Interviewer: Which surface does this antibody Fv cover on its target, a bacterial CSD domain-containing protein?

The target is: MVAGRVKWFSDVKGFGFIIVDGEPEDVFVHFRVIEMAGRKTLVNDQKVELEYERTEKGPFATKVIPLNKEE

The starting Fv is: VH: QVQLVQSGAEVKKPGASVKVSCKASGYTFTSKYMHWVRQAPGQGLEWMGRIKPKDGYTKYAPRLQDRVTMTRDTSTSTVYMELSSLRSEDTAVYYCASGNVSLDYWGQGTTVTVSS VL: DVVMTQSPLSLPVTLGQPASISCKSSQSDASEYASLILNWFQQRPGQSPRRLIYQGSIRAPGVPDRFSGSGSGTDFTLKISRVEAEDVGVYYCLQVSQELDLFGQGTRLEIK

Backbone model:
Amino acid sequence: MVAGRVKWFSDVKGFGFIIVDGEPEDVFVHFRVIEMAGRKTLVNDQKVELEYERTEKGPFATKVIPLNKEE
Amino acid sequence: QVQLVQSGAEVKKPGASVKVSCKASGYTFTSKYMHWVRQAPGQGLEWMGRIKPKDGYTKYAPRLQDRVTMTRDTSTSTVYMELSSLRSEDTAVYYCASGNVSLDYWGQGTTVTVSS
Amino acid sequence: DVVMTQSPLSLPVTLGQPASISCKSSQSDASEYASLILNWFQQRPGQSPRRLIYQGSIRAPGVPDRFSGSGSGTDFTLKISRVEAEDVGVYYCLQVSQELDLFGQGTRLEIK
Repeated sequence: MVAGRVKWFSDVKGFGFIIVDGEPEDVFVHFRVIEMAGRKTLVNDQKVELEYERTEKGPFATKVIPLNKEE
Repeated sequence: QVQLVQSGAEVKKPGASVKVSCKASGYTFTSKYMHWVRQAPGQGLEWMGRIKPKDGYTKYAPRLQDRVTMTRDTSTSTVYMELSSLRSEDTAVYYCASGNVSLDYWGQGTTVTVSS
Repeated sequence: DVVMTQSPLSLPVTLGQPASISCKSSQSDASEYASLILNWFQQRPGQSPRRLIYQGSIRAPGVPDRFSGSGSGTDFTLKISRVEAEDVGVYYCLQVSQELDLFGQGTRLEIK
């Protein structure tokens, strides 16, 4: 798990990007990898912990845990 | 190796219910959504819904939401799909598929036949 | 909500020739990142579907490099550079959307 910050997330479209220190590319996040109760969503600038993998299309989150936010 | 093993074929009468199981192995059961997809004879794939095994959160296709229930048992790494008030048009092969942004792995399918 | 429309629905192809399958999303405000949630599946006769392409263009493990995916926004394409006999089957696109996952109608590829 590494620390990250939500650059932006669209609740309507269900995806967005996370900035990770030391990672030159923004990390793609889809709502289906967000670990929280109820509707899976994030807000801009929210702090998170995440796992991600590199793909041919860039880094892709595999698990995202929101920090200091609603469950 | 990842496997999704489904329960065996079922023959049912109209008005009955069917419960199909899907046992996962070879990956962390709680790390991926489980989806159910069915295919009537000669037809395309119809997404029925999904369940998040970690917390049991479900989303169902609107056409089926009054009749479908998905549950899971994390102790056995198994997901269940129950379809009630069966009709002849529910005759199909029912697949489970595991994945988050894609449907990475698919079960072998379970044939459900609804006949009078 | 989102409807995925495939064309053609039936695709007879001569062995060794290219094939192209179109998938279009009804989502009018589609993101430039929509390809990252687009998937293609292959179903050979009598078999379960299998994942062919994910993230719009990435081949799943074991998928030959004659398969490629492309597109963005609302328009996506699956191409087979040289059709082989084993490619007979039905091809489905799927874009993962908010609350619903809707498959395209399928494209039946046959050798003529």

Designer: It covers aromatic strands bearing Trp8, Phe15, Phe17, Phe28, His30 and Phe60, a short helix around Arg32, and charged loops. Binder residues are marked heavy or light, and numbering is sequential along each chain. Every structure and binding outcome here comes from computation rather than experiment.

Interviewer: Call the best design so far the parent. True or false: heavy K54S changes binding very little.

Designer: False; predicted binding improves, making this the parent. In CDR-H2, lysine forms a salt bridge with target Glu35 but sits near target Lys63. Serine hydrogen-bonds to Glu35, probably relieving that repulsion. Heavy Lys52 and light Gln98 also gain hydrogen bonds to the target backbone.

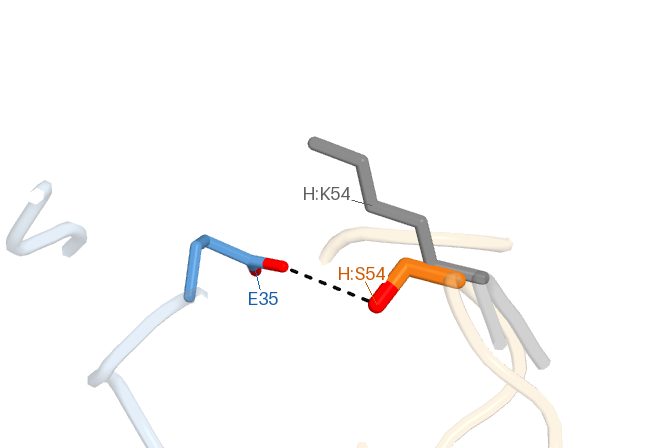
Heavy K54S beside target Glu35, with the old side chain gray, the new one orange and target residues blue. In every panel, a dashed line is a polar contact in that particular model; the description keeps to bonds found in a majority of the models.

Interviewer: I'm worried light V96P might wreck binding. Should I be?

Designer: No, it is expected to enhance it, and it carries forward. In CDR-L3, valine touches target His30 and Arg32, while proline here touches only His30. The contacts don't explain the gain, though proline may steady the loop.

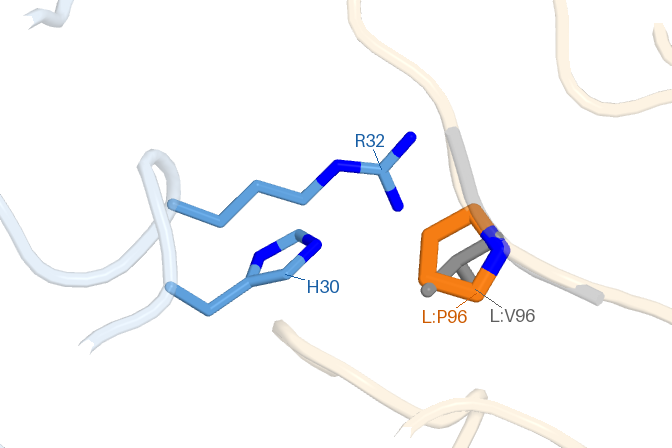
Light V96P with target His30 and Arg32.

Interviewer: Your best estimate: do heavy T30V and light Y33F together strengthen, weaken or preserve binding?

Designer: They preserve it, by this estimate, so the parent stays. Valine gives up a glancing contact with target Glu35. Phenylalanine lies against target Trp8, Phe15 and Phe17 as tyrosine does, suggesting the hydroxyl is dispensable.

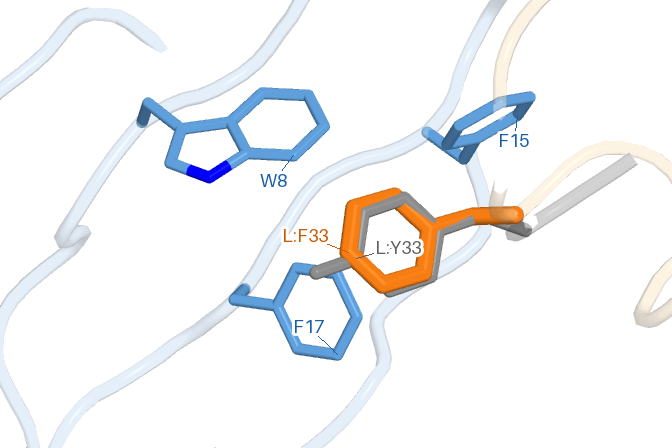
Light Y33F with target Trp8, Phe15 and Phe17.

Interviewer: True or false: light L36I makes little difference.

Designer: False; predicted binding deteriorates, so leucine stays. Both CDR-L1 side chains meet target Phe28 and Phe60, but isoleucine loses Lys57. Branching nearer the backbone may fit this spot less well.

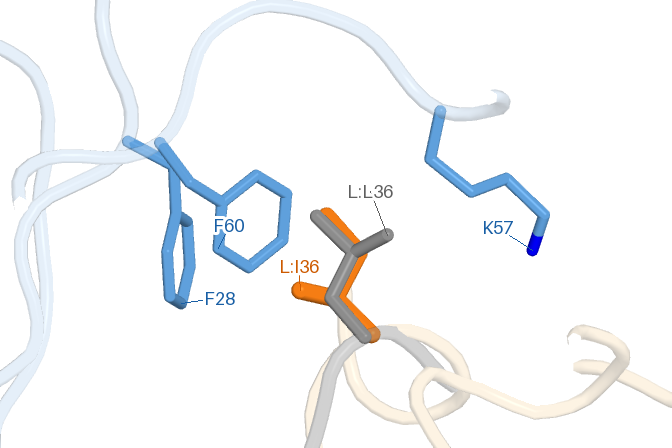
Light L36I with target Phe28, Lys57 and Phe60.

Interviewer: Should I worry about heavy R50W with light P96E?

Designer: Yes, binding is predicted to worsen greatly, and both are dropped. Tryptophan keeps arginine's contacts with target Phe31 and Arg32, while glutamate trades His30 packing for an Arg32 salt bridge. CDR-H2 loses its bridges to target Glu35 and Lys40. This step cannot apportion the blame.

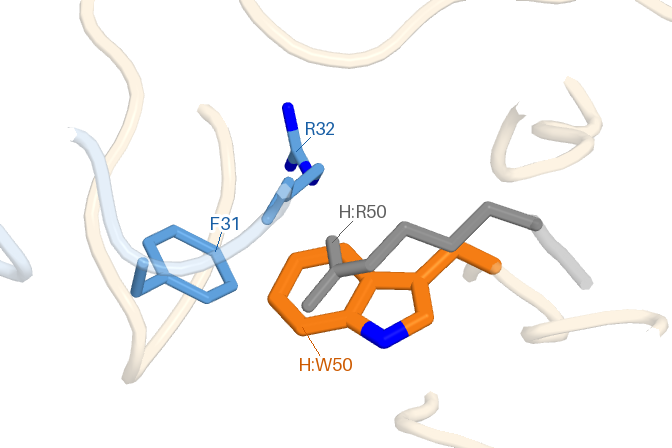
Heavy R50W with target Phe31 and Arg32.

Interviewer: What is your estimate for light Q98P?

Designer: Predicted binding is preserved, and the parent stands. Proline loses glutamine's hydrogen bonding to the target backbone and its Arg39 contact, but keeps Gly14 and Phe31 and adds Lys13. Packing or rigidity may compensate.

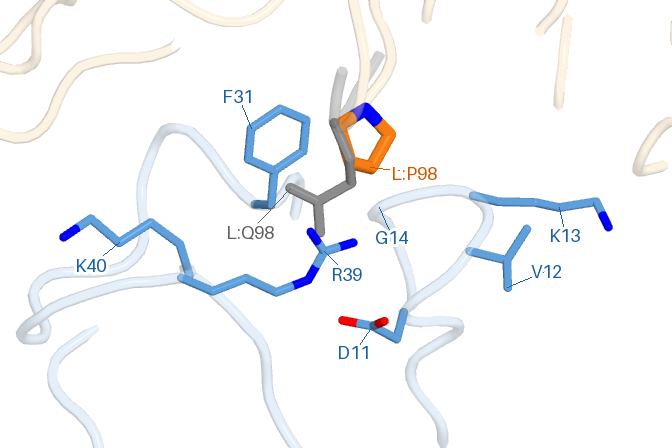
Light Q98P with target Asp11, Lys13, Gly14, Phe31 and Arg39.

Interviewer: True or false: light D101W hardly alters binding.

Designer: False; predicted binding deteriorates sharply, so aspartate stays. It pairs CDR-L3 with target Arg32 through a salt bridge, whereas tryptophan cannot be placed reliably. Lost charge and added bulk are both plausible causes.

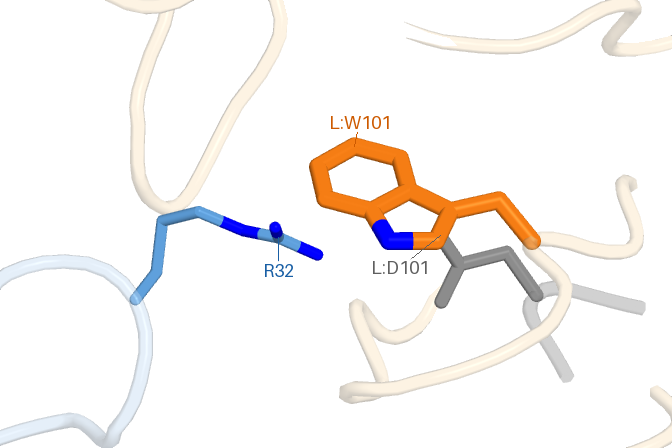
Light D101W with target Arg32.

Interviewer: I'm worried about light L36F. Should I be?

Designer: No, it seems to leave predicted binding alone, and the parent remains. Phenylalanine retains target Phe28, Lys57 and Phe60, although CDR-L2 loses contacts with Lys57. Reaching that lysine may be what separates leucine and phenylalanine from isoleucine.

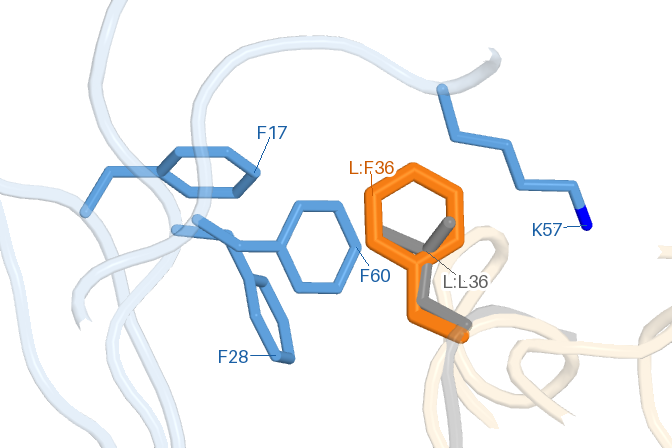
Light L36F with target Phe17, Phe28, Lys57 and Phe60.

Interviewer: Does heavy D55L strengthen, weaken or preserve binding?

Designer: Weakens, by this estimate, so it is discarded. Aspartate forms a salt bridge with target Lys40, while leucine finds no stable partner, and neighbouring CDR-H2 contacts disappear. A hydrophobic side chain seems ill suited to this charged patch.

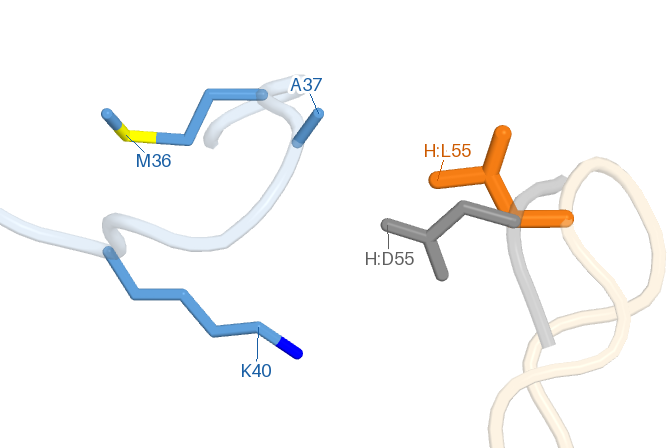
Heavy D55L with target Met36, Ala37 and Lys40.

Interviewer: True or false: light A34D plus light S97A changes binding very little.

Designer: False; predicted binding improves, and both enter the parent. Light Ala34 has no lasting contact, but aspartate forms a salt bridge with target Lys13 and rests against Phe15. Light position 97 bonds to target Arg32 through its backbone with either side chain. The new bridge is a plausible explanation, but neither substitution is tested alone.

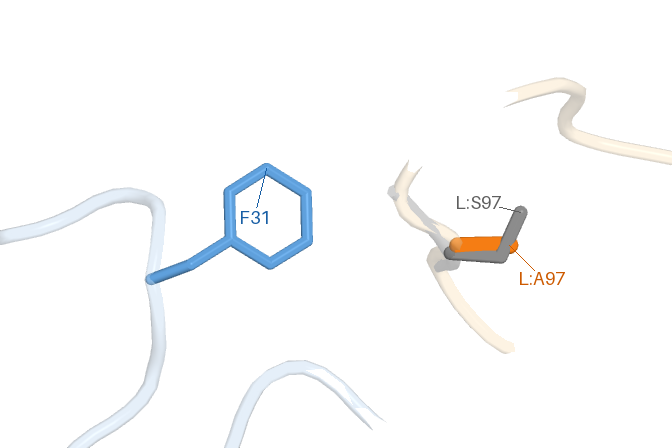
Light S97A with target Phe31.

Interviewer: Should I fear that heavy R50D wrecks binding?

Designer: No, predicted binding is about the same, so the parent stays. Arginine touches target Phe31 and Arg32 despite the latter's like charge. Aspartate makes an Arg32 salt bridge instead, but light Ala97 loses its backbone bond there. Gains and losses may cancel.

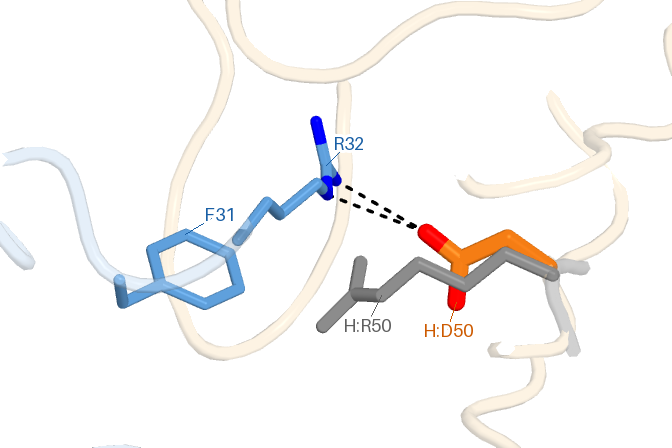
Heavy R50D with target Phe31 and Arg32.

Interviewer: What is your best estimate for heavy K52Y with light A97Y?

Designer: Binding is predicted to weaken, and neither is kept. Heavy Tyr52 hydrogen-bonds to target Lys40 but gives up lysine's bridge to Glu35, and heavy Asp55 loses its own bridge. Light Tyr97 loses the backbone bond to target Arg32 and only grazes Lys13.

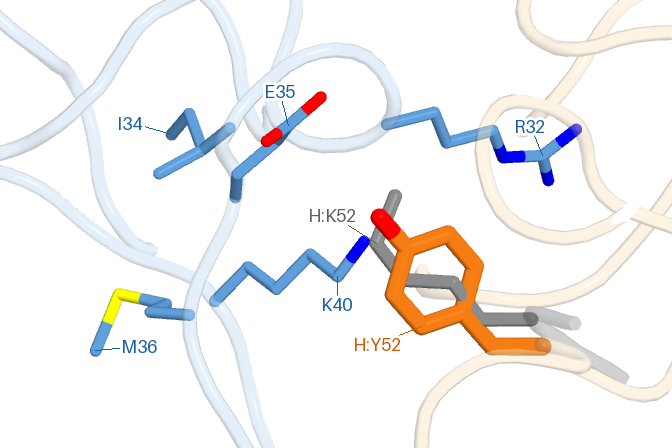
Heavy K52Y with target Arg32, Glu35 and Lys40.

Interviewer: True or false: light P96E alone changes little against the parent.

Designer: False; predicted binding falls steeply, so proline stays. Glutamate replaces packing against target His30 and, in this parent, Arg32 with an Arg32 salt bridge. Heavy Lys52 again loses target Glu35. Burying a charge or loosening the loop may cost more than the bridge returns, which could also explain the earlier pairing with heavy R50W.

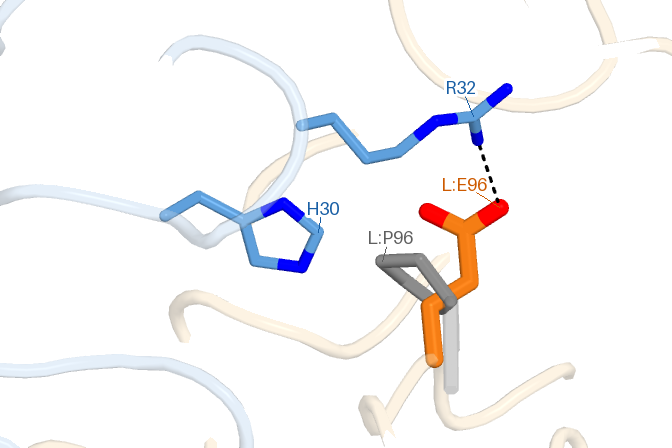
Light P96E with target His30 and Arg32.

Interviewer: Is light Y33D cause for worry?

Designer: No, modelled binding holds, and the parent is unchanged. Aspartate loses target Trp8 but still touches Phe15 and Phe17, so this CDR-L1 position apparently doesn't require a ring.

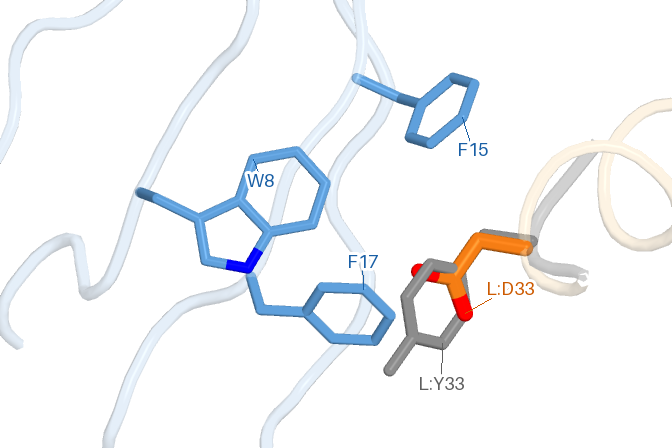
Light Y33D with target Trp8, Phe15 and Phe17.

Interviewer: Does light A97Y alone strengthen, weaken or preserve binding?

Designer: Preserves it, by this estimate, and alanine stays. Its backbone bond to target Arg32 goes, but light Leu100 supplies one, and light Gln27 and light Asp29 gain polar contacts with target Lys13. That points to heavy K52Y, alone or in combination, as the problem in their joint step.

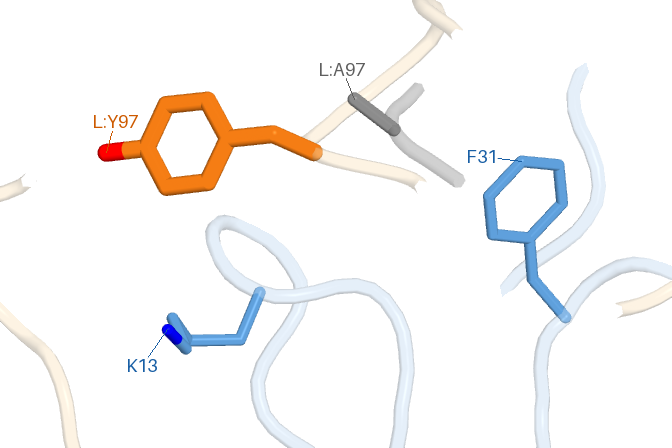
Light A97Y with target Lys13 and Phe31.

Interviewer: True or false: heavy Y57E changes binding very little.

Designer: True, as predicted, so it isn't adopted. Tyrosine lies along target Gly38, Arg39 and Lys40. Glutamate bonds to the Gly38 backbone and bridges to Lys40, but heavy Asp55 loses its bridge, so one acid may simply replace another.

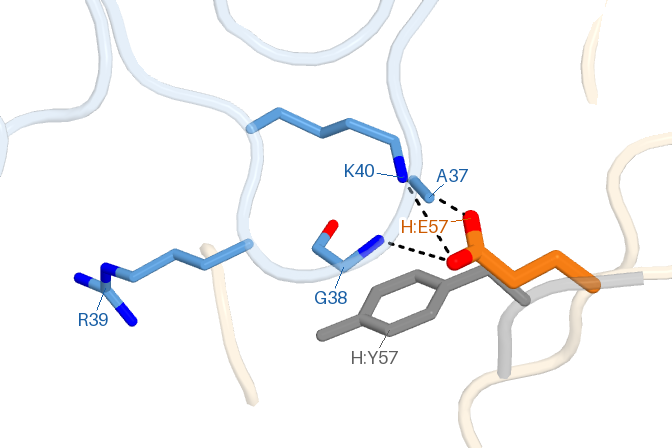
Heavy Y57E with target Gly38, Arg39 and Lys40.

Interviewer: Which design is best overall?

Designer: The one carrying heavy K54S with light A34D, V96P and S97A. Its predicted binding is far better than the start's, and its interface is modelled with confidence.

Its sequence is: VH: QVQLVQSGAEVKKPGASVKVSCKASGYTFTSKYMHWVRQAPGQGLEWMGRIKPSDGYTKYAPRLQDRVTMTRDTSTSTVYMELSSLRSEDTAVYYCASGNVSLDYWGQGTTVTVSS VL: DVVMTQSPLSLPVTLGQPASISCKSSQSDASEYDSLILNWFQQRPGQSPRRLIYQGSIRAPGVPDRFSGSGSGTDFTLKISRVEAEDVGVYYCLQPAQELDLFGQGTRLEIK

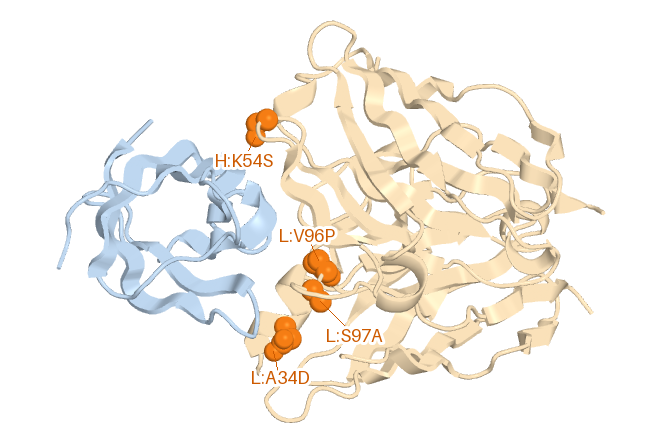
The final complex, with the target pale blue, the binder pale orange and side chains that differ from the start as orange spheres.

Interviewer: What does this target want from a binder?

Designer: The predictions favor matched charges: light Asp101 for target Arg32, heavy Asp55 for target Lys40, and probably heavy Lys52 for target Glu35 and light Asp34 for target Lys13. They prefer a small, neutral hydrogen-bonding residue at heavy 54, proline at light 96, and leucine or phenylalanine at light 36 against the aromatic strands. Light 33, 97 and 98 and heavy 50 and 57 tolerate some change.

They disfavor glutamate at light 96, isoleucine at light 36, and hydrophobic replacements for the acids at light 101 and heavy 55. An extra salt bridge is not expected to help when it displaces contacts already in place.